# Reading a helical binder's interface on a response regulator, one change at a time

The target is a response regulator from the Bacteroidota/Chlorobiota group, with a CheY-like receiver domain and a winged-helix DNA-binding domain.

Target sequence: MQKANILVVEDDPNLGQILQEYLQVKGYTTRLAVNGLLGLHAFEQESFDLCLLDVMLPQMDGFTLAEKIRARNQQVPIIFLTAKSLKEDTLNGFRLGADDYITKPFSLEELLLRIQAILRRSSSAISATPEGPLQIGRYVFMPQQQELKIEGGESTSLTAKEAALLKMLAERKGQTLDRTEALNAIWHNDSYFNARSMDVYITKLRKLLRQDPRLQILSVRGEGFKLVELDDFV

Starting binder, 75 residues: NEYEEKLEMISNFLFELFEAVMESLPEMTFEEFERLYELFKRMLERYGEEIPELRAIFRVLEEVREFFEREERRR

In silico complex, binder last:
Amino acid sequence: MQKANILVVEDDPNLGQILQEYLQVKGYTTRLAVNGLLGLHAFEQESFDLCLLDVMLPQMDGFTLAEKIRARNQQVPIIFLTAKSLKEDTLNGFRLGADDYITKPFSLEELLLRIQAILRRSSSAISATPEGPLQIGRYVFMPQQQELKIEGGESTSLTAKEAALLKMLAERKGQTLDRTEALNAIWHNDSYFNARSMDVYITKLRKLLRQDPRLQILSVRGEGFKLVELDDFV
Amino acid sequence: NEYEEKLEMISNFLFELFEAVMESLPEMTFEEFERLYELFKRMLERYGEEIPELRAIFRVLEEVREFFEREERRR
């Protein structure tokens, strides 16, 4: 079986390792280089089907690395990982023959979809019926955008499963969301490990909703979970 | 600040890696899982106080590891 081989150049060792492992779980082989010189060296020793280059690298920045890669291979796809404040670097990246860019912070799902598009793999298009915002206490939840925002604050991005789970809880506010129903709707089966995985999502959602202390996600033993809004005394 | 932004990115990446691991379990060998388990263990030791959801993640991964070990003994 042929696996696409991806060069990852990222100077943060923890981010680099997590990114490398994620891509490997998704079926790619990967080479991690922690600076531009090691990235160029790796590129000279192996064949790569795609390069992920952080722009902000010590000594040799990602644009300089891309220029040197292009001197050696005019065709290999390059994706830049850029800082949020560097939109003009995006234009420079396209002038160096980059195929795409992703602004930090980014989700690994977003990165995966862009890699798949470039390598001509089928992407899973998320087909969703348009939905308007949902009010959850002090939060506004935008399910289609997978965004959650507290009044007067910044938006937080959710993964697809986080957004789906929060939507189901919000639709049933004050009522128990059945564990098996949620597992089948979101994970497409109710296996033991998917049930354990859902518990992690509940922990994450509790953290995301903590700025409104009247909101609680309650565990209903043997049944599921319930989103409630505590009443004030009158 | 830059450190808080990096922590948020690490937290989100670890959660997405966890999602990918759990989705791929049926096709994963014990050796592949063990490598990922050790990565999460190191991240818990380094970031466990700053990223509290890592404890919940790691508890699930411990249960998965025990399941793999039982399956190895049954062969």

Every structure and every binding outcome below is computed from models, and none of it has been tested at the bench.

## The middle of helix 1

The first round changes leucine 17 to tyrosine. Leu17 sits on the binder's helix 1 and rests against the target's Ile18, Glu21 and Tyr22. Following this change, the modelled complex shows severely impaired binding compared with the starting design, so the start remains the running best. Tyr17 still reaches the same three target residues, but the binder's Phe15 loses its contacts with the target's Thr159, Glu162 and Tyr201. A likely reason is that tyrosine, bulkier than leucine and carrying a polar hydroxyl, doesn't suit this spot.

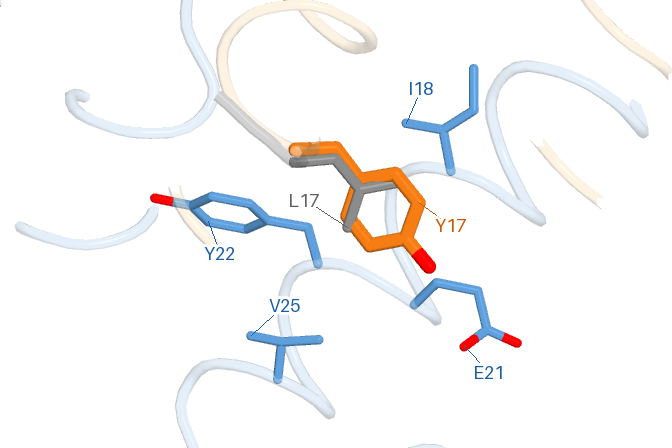
Close-up of leucine 17 to tyrosine, with the old side chain in gray, the new one in orange and the target's Ile18, Glu21, Tyr22 and Val25 in blue. Dashes in these pictures mark polar contacts in a single prediction; the text counts only contacts that most of the models share.

The next round changes phenylalanine 13 to tryptophan, one helical turn before Leu17. Phe13 lies against the target's Leu15, Ile18, Phe106 and Leu108. Modeling suggests that, upon this change, the binder gains affinity for the target, and the tryptophan version becomes the running best. Trp13 keeps all four neighbors, adds the target's Leu19, and forms a hydrogen bond to the backbone of the target's Phe106. The binder's Met9 gives up its own contact with Phe106. The gain plausibly comes from tryptophan's larger aromatic surface and its ability to hydrogen bond, which phenylalanine's side chain lacks.

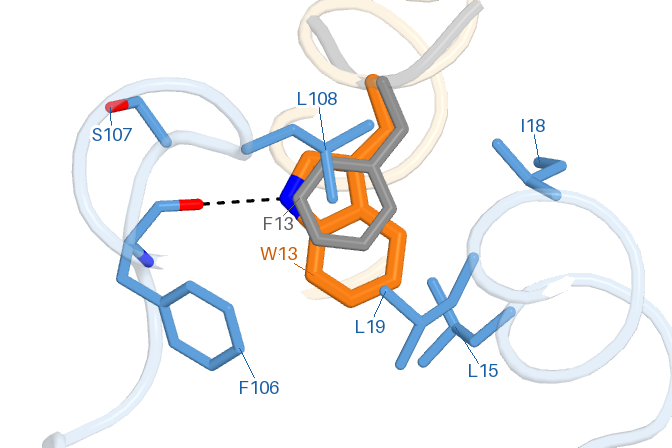
Close-up of phenylalanine 13 to tryptophan, with the target's Leu15, Ile18, Leu19, Phe106, Ser107 and Leu108.

Now leucine 17 to tyrosine comes round again, this time with Trp13 in place. Leu17 still touches the target's Ile18, Glu21 and Tyr22. With this change, the binder appears, by prediction, to bind the target far less tightly, and the running best stays as it was. Tyr17 now contacts the target's Glu21, Tyr22 and Val25, but no longer Ile18. The extra bulk and polarity of tyrosine remain the likeliest problem, and the new neighbor at position 13 doesn't cure it.

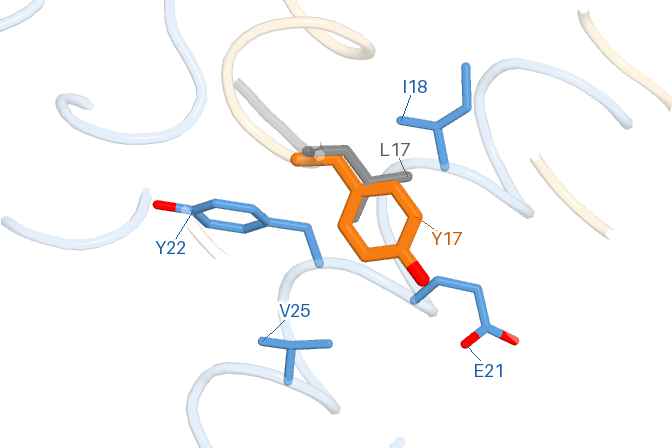
Close-up of leucine 17 to tyrosine in the updated design, with the target's Ile18, Glu21, Tyr22 and Val25.

## Helix 2, and the flanks of helix 1

This round moves to helix 2 and changes leucine 39 to valine. In the running best, Leu39 leans on the target's Gln17 and Glu21. Leucine 39 to valine, set against the running best, is predicted to be equivalent, and the change is not carried forward. Val39 keeps both target contacts, while the binder's Arg35 loses its packing against Glu21. Valine is smaller than leucine but just as nonpolar, which may be why so little shifts.

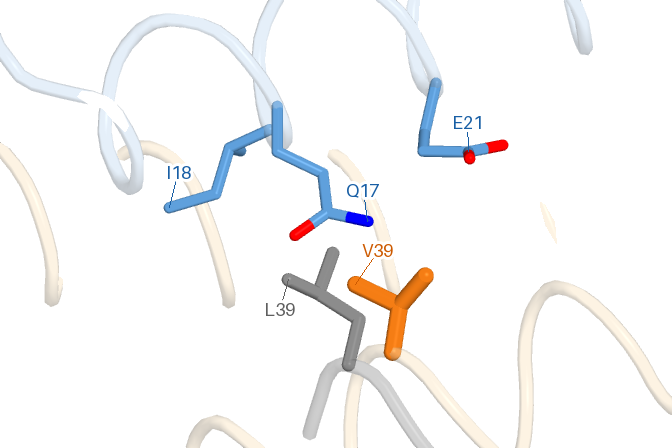
Close-up of leucine 39 to valine, with the target's Gln17, Ile18 and Glu21.

Back on helix 1, alanine 20 is changed to leucine. Ala20 is a small residue touching the target's Tyr22 and Val25. With leucine here, the predicted hold of the binder on the target is about unchanged, and the running best keeps its alanine. Leu20 touches Tyr22 and Val25 and also reaches the target's Lys26. Elsewhere, the binder's Lys6 and Met9 pick up contacts with the target's Asp12 and Phe106, and the binder's Glu16 no longer sits close to the like-charged Glu109 of the target. On paper that all looks favorable, and the contacts don't explain why it brings no predicted gain.

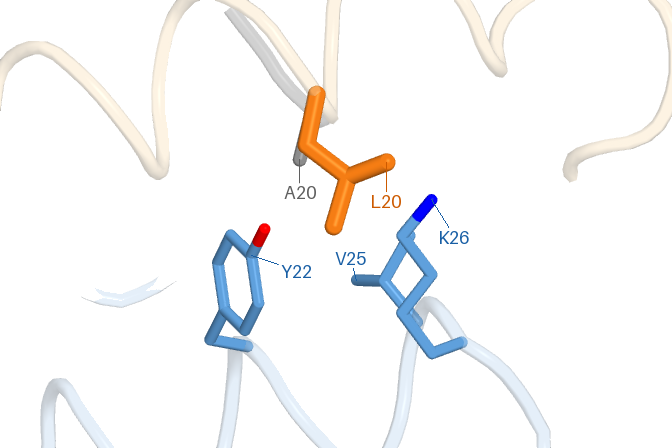
Close-up of alanine 20 to leucine, with the target's Tyr22, Val25 and Lys26.

Next, glutamate 16 is changed to asparagine. Glu16, also on helix 1, packs against the target's Ser107 and Leu108 and hydrogen bonds to the backbone of Leu108 and Glu109, despite sitting near Glu109's matching negative charge. Following this change, the modelled complex shows impaired binding, and the running best stands. Asn16 touches the target's Tyr22 and Leu108 but hydrogen bonds only to the backbone of Leu108. The binder's Glu63 also gains a contact with the target's Tyr192. Asparagine's shorter side chain probably can't serve both backbone sites at once.

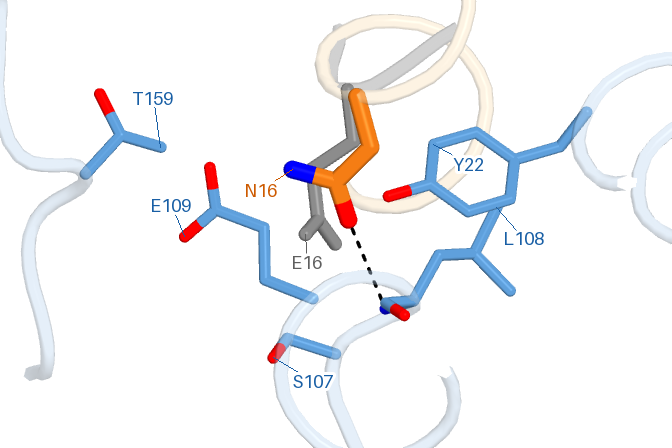
Close-up of glutamate 16 to asparagine, with the target's Tyr22, Ser107, Leu108, Glu109 and Thr159.

## Position 17 again, and the end of helix 1

Here leucine 17 is changed to lysine. The leucine's partners are still the target's Ile18, Glu21 and Tyr22. Modeling suggests that, upon this change, the binder loses a great deal of affinity for the target, and Leu17 is kept. The model doesn't settle on a reliable placement for this variant, so there are no new contacts to read. Putting a charged side chain where a nonpolar one sat is a reasonable suspect.

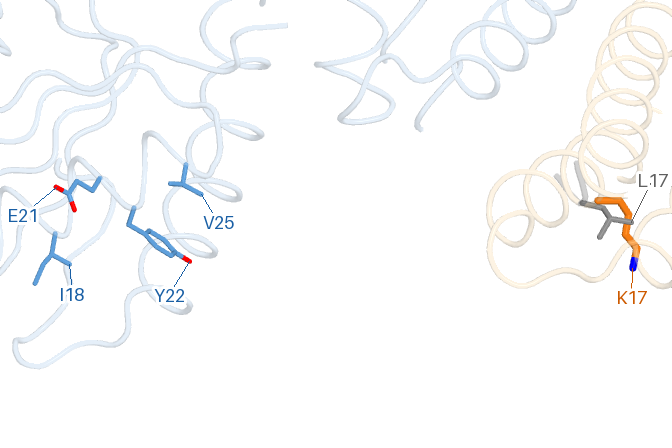
Close-up of leucine 17 to lysine, with the target's Ile18, Glu21, Tyr22 and Val25.

The same position then takes leucine 17 to histidine, replacing the same contacts with Ile18, Glu21 and Tyr22. With histidine, the binder appears in the predictions to bind the target far less tightly, and the running best is unchanged. Again the variant has no dependable modelled placement, so its contacts can't be described. Histidine's ring is much more polar than leucine's side chain, which may be what this site rejects.

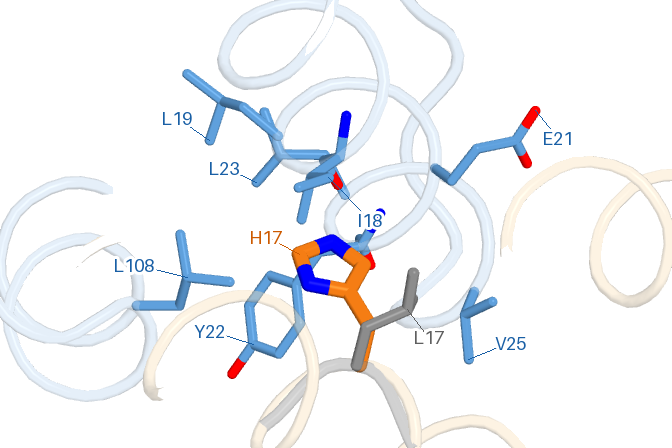
Close-up of leucine 17 to histidine, with the variant laid onto the earlier design's pose, and the target's Ile18, Leu19, Glu21, Tyr22, Leu23, Val25 and Leu108.

Further along helix 1, glutamate 23 is changed to leucine. In the running best, Glu23 forms a salt bridge with the target's Lys161. Glutamate 23 to leucine, set against the running best, is again predicted to be equivalent, and glutamate stays. Leu23 makes no steady contact with the target. The salt bridge therefore seems to contribute little overall, perhaps because it is exposed to water.

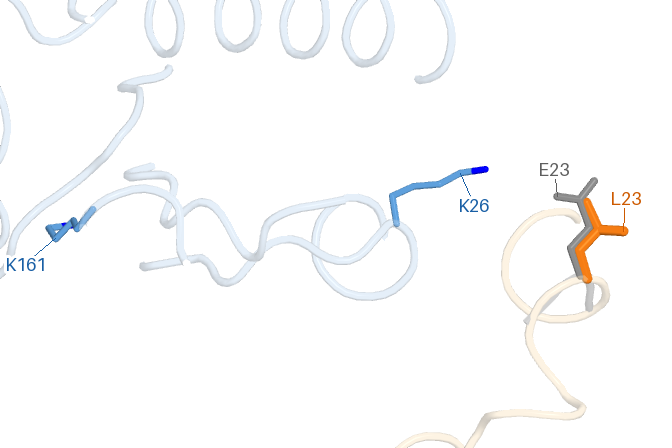
Close-up of glutamate 23 to leucine, with the target's Lys26 and Lys161.

Leucine 17 to tryptophan follows, once more replacing a side chain that touches the target's Ile18, Glu21 and Tyr22. With this change, the predicted hold of the binder on the target loosens greatly, and the running best is retained. Trp17 touches Ile18 and Glu21 but not Tyr22. Around it, the binder's Glu16 loses its hydrogen bond to the backbone of Glu109, and both Arg35 and Leu36 lose packing against Glu21. Tryptophan is probably too large for the space leucine fills.

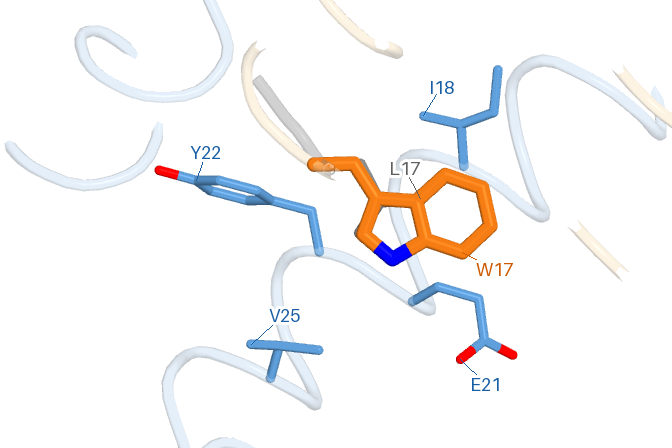
Close-up of leucine 17 to tryptophan, with the target's Ile18, Glu21, Tyr22 and Val25.

Then serine 24, near the end of helix 1, is changed to asparagine. Ser24 makes only marginal contact with the target's Val25. Following this change, the modelled complex shows essentially unchanged binding, and serine remains. Asn24 rests more fully against Val25, but a polar side chain beside a nonpolar one has little to offer.

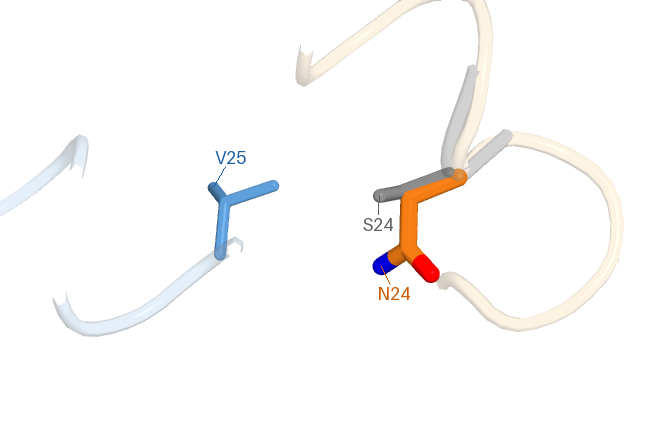
Close-up of serine 24 to asparagine, with the target's Val25.

## The start of helix 1, and helix 3

Toward the front of helix 1, methionine 9 is changed to leucine. Met9 packs against the target's Leu15, Lys104 and Pro105. Modeling suggests that, upon this change, the binder roughly retains its affinity for the target, and methionine is kept. Leu9 holds on to Leu15 and Pro105 but drops Lys104, while the binder's Arg46 gains a hydrogen bond to the target's Asn14. Both side chains are nonpolar and similar in size, which fits the small effect.

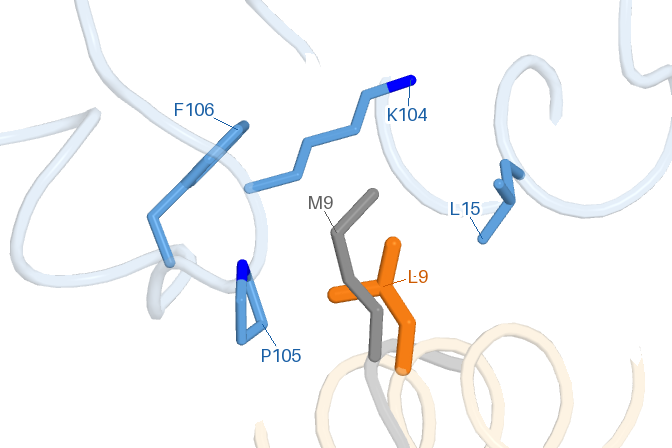
Close-up of methionine 9 to leucine, with the target's Leu15, Lys104, Pro105 and Phe106.

On helix 3, phenylalanine 67 is changed to tyrosine. Phe67 lies against the target's Phe193. With tyrosine, the binder appears, by prediction, to bind the target about as tightly, and the running best stays put. Tyr67 keeps the contact with Phe193, as might be expected when one aromatic ring replaces another.

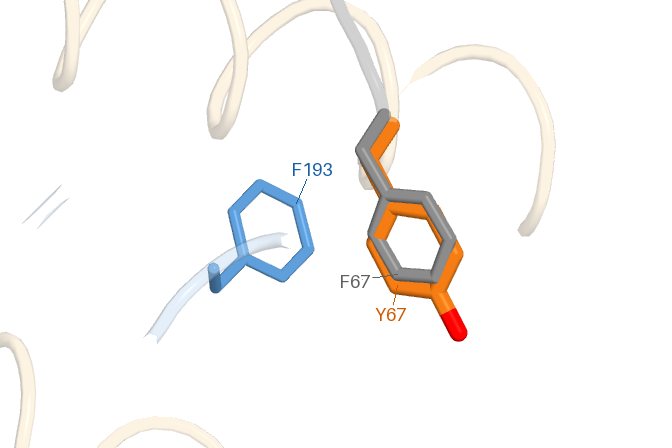
Close-up of phenylalanine 67 to tyrosine, with the target's Phe193.

Glutamate 16 comes up again, now changed to tryptophan. As before, the glutamate packs against the target's Ser107 and Leu108 and hydrogen bonds to the backbone of Leu108 and Glu109. Glutamate 16 to tryptophan, set against the running best, is predicted to be far worse, and glutamate holds its place. Trp16 covers Ser107, Leu108 and Thr159, and the binder's Glu63 gains contact with the target's Tyr192, but both backbone hydrogen bonds are gone. Added packing apparently doesn't make up for them.

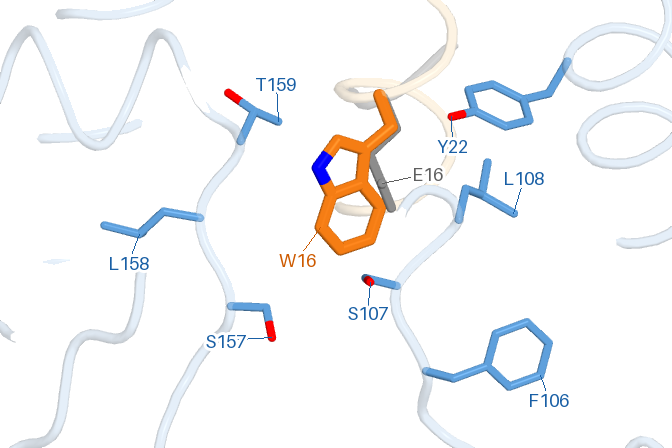
Close-up of glutamate 16 to tryptophan, with the target's Tyr22, Phe106, Ser107, Leu108, Ser157, Leu158 and Thr159.

Near the start of helix 1, lysine 6 is changed to tyrosine. Lys6 forms a salt bridge with the target's Asp12. With this change, the predicted hold of the binder on the target tightens, and the tyrosine version becomes the running best. Tyr6 hydrogen bonds to the target's Asp12 and Asn14 and packs against Asp12 and Leu15. The binder's Ile10 also gains contacts with Asn14 and Ile18. Tyrosine likely helps by pairing a polar hydroxyl with an aromatic ring, so it can hydrogen bond and pack at once.

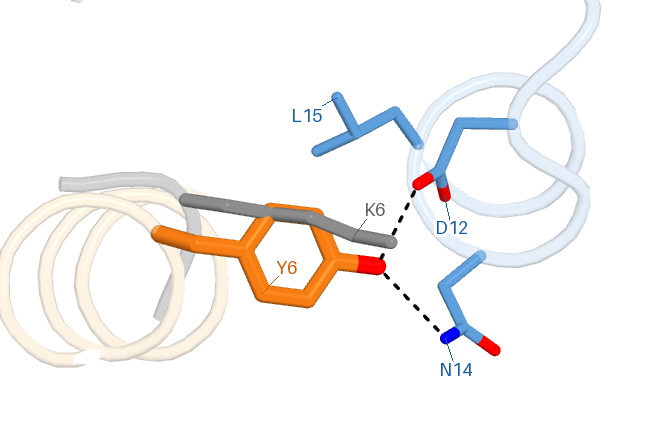
Close-up of lysine 6 to tyrosine, with the target's Asp12, Asn14 and Leu15.

The overall best design therefore carries two changes, phenylalanine 13 to tryptophan and lysine 6 to tyrosine, and is predicted to bind far better than the start.

Final binder: NEYEEYLEMISNWLFELFEAVMESLPEMTFEEFERLYELFKRMLERYGEEIPELRAIFRVLEEVREFFEREERRR

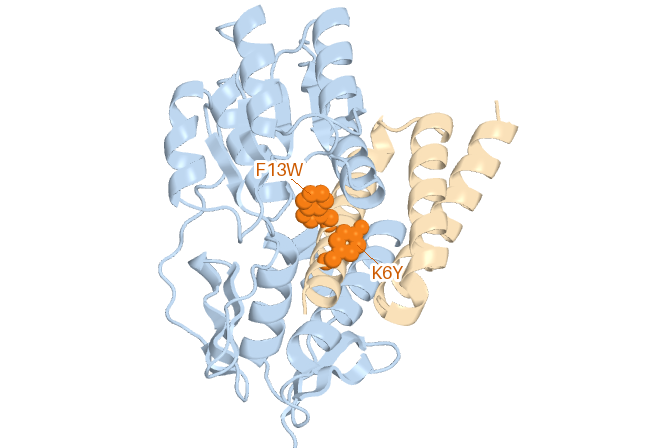
The whole final complex, with the target in pale blue, the binder in pale orange and the side chains that differ from the start as orange spheres.

## What this target wants from a binder

The predictions favor putting most of the care into helix 1. Position 13 favors a large aromatic that covers the target's Leu15, Ile18 and Leu108 and can also hydrogen bond near Phe106; tryptophan does better than phenylalanine. Position 6 favors tyrosine, which can both pack and hydrogen bond beside Asp12 and Asn14, over a lysine relying on charge alone.

Position 17 is the strictest site tested. Facing Ile18, Glu21 and Tyr22, it favors leucine, and tyrosine, tryptophan, lysine and histidine are all predicted to be far worse. Large aromatics and polar or charged groups are best avoided there, though other mid-sized nonpolar residues remain untried. Position 16 favors glutamate, whose side chain hydrogen bonds to the backbone of Leu108 and Glu109. Asparagine keeps one of those bonds and tryptophan neither, and the predicted loss grows in that order.

Other positions look forgiving toward the single swaps tried: 9 and 39 accept another nonpolar side chain, 67 accepts tyrosine, and 20, 23 and 24 show little effect either way. New contacts at positions 20 and 24 bring no predicted gain, so contact alone is a poor guide. The salt bridges from Arg35 to the target's Glu21, Glu53 to Lys207 and Glu63 to Arg196 were never altered, so they are sensible to keep, but their value is unproven even in the models.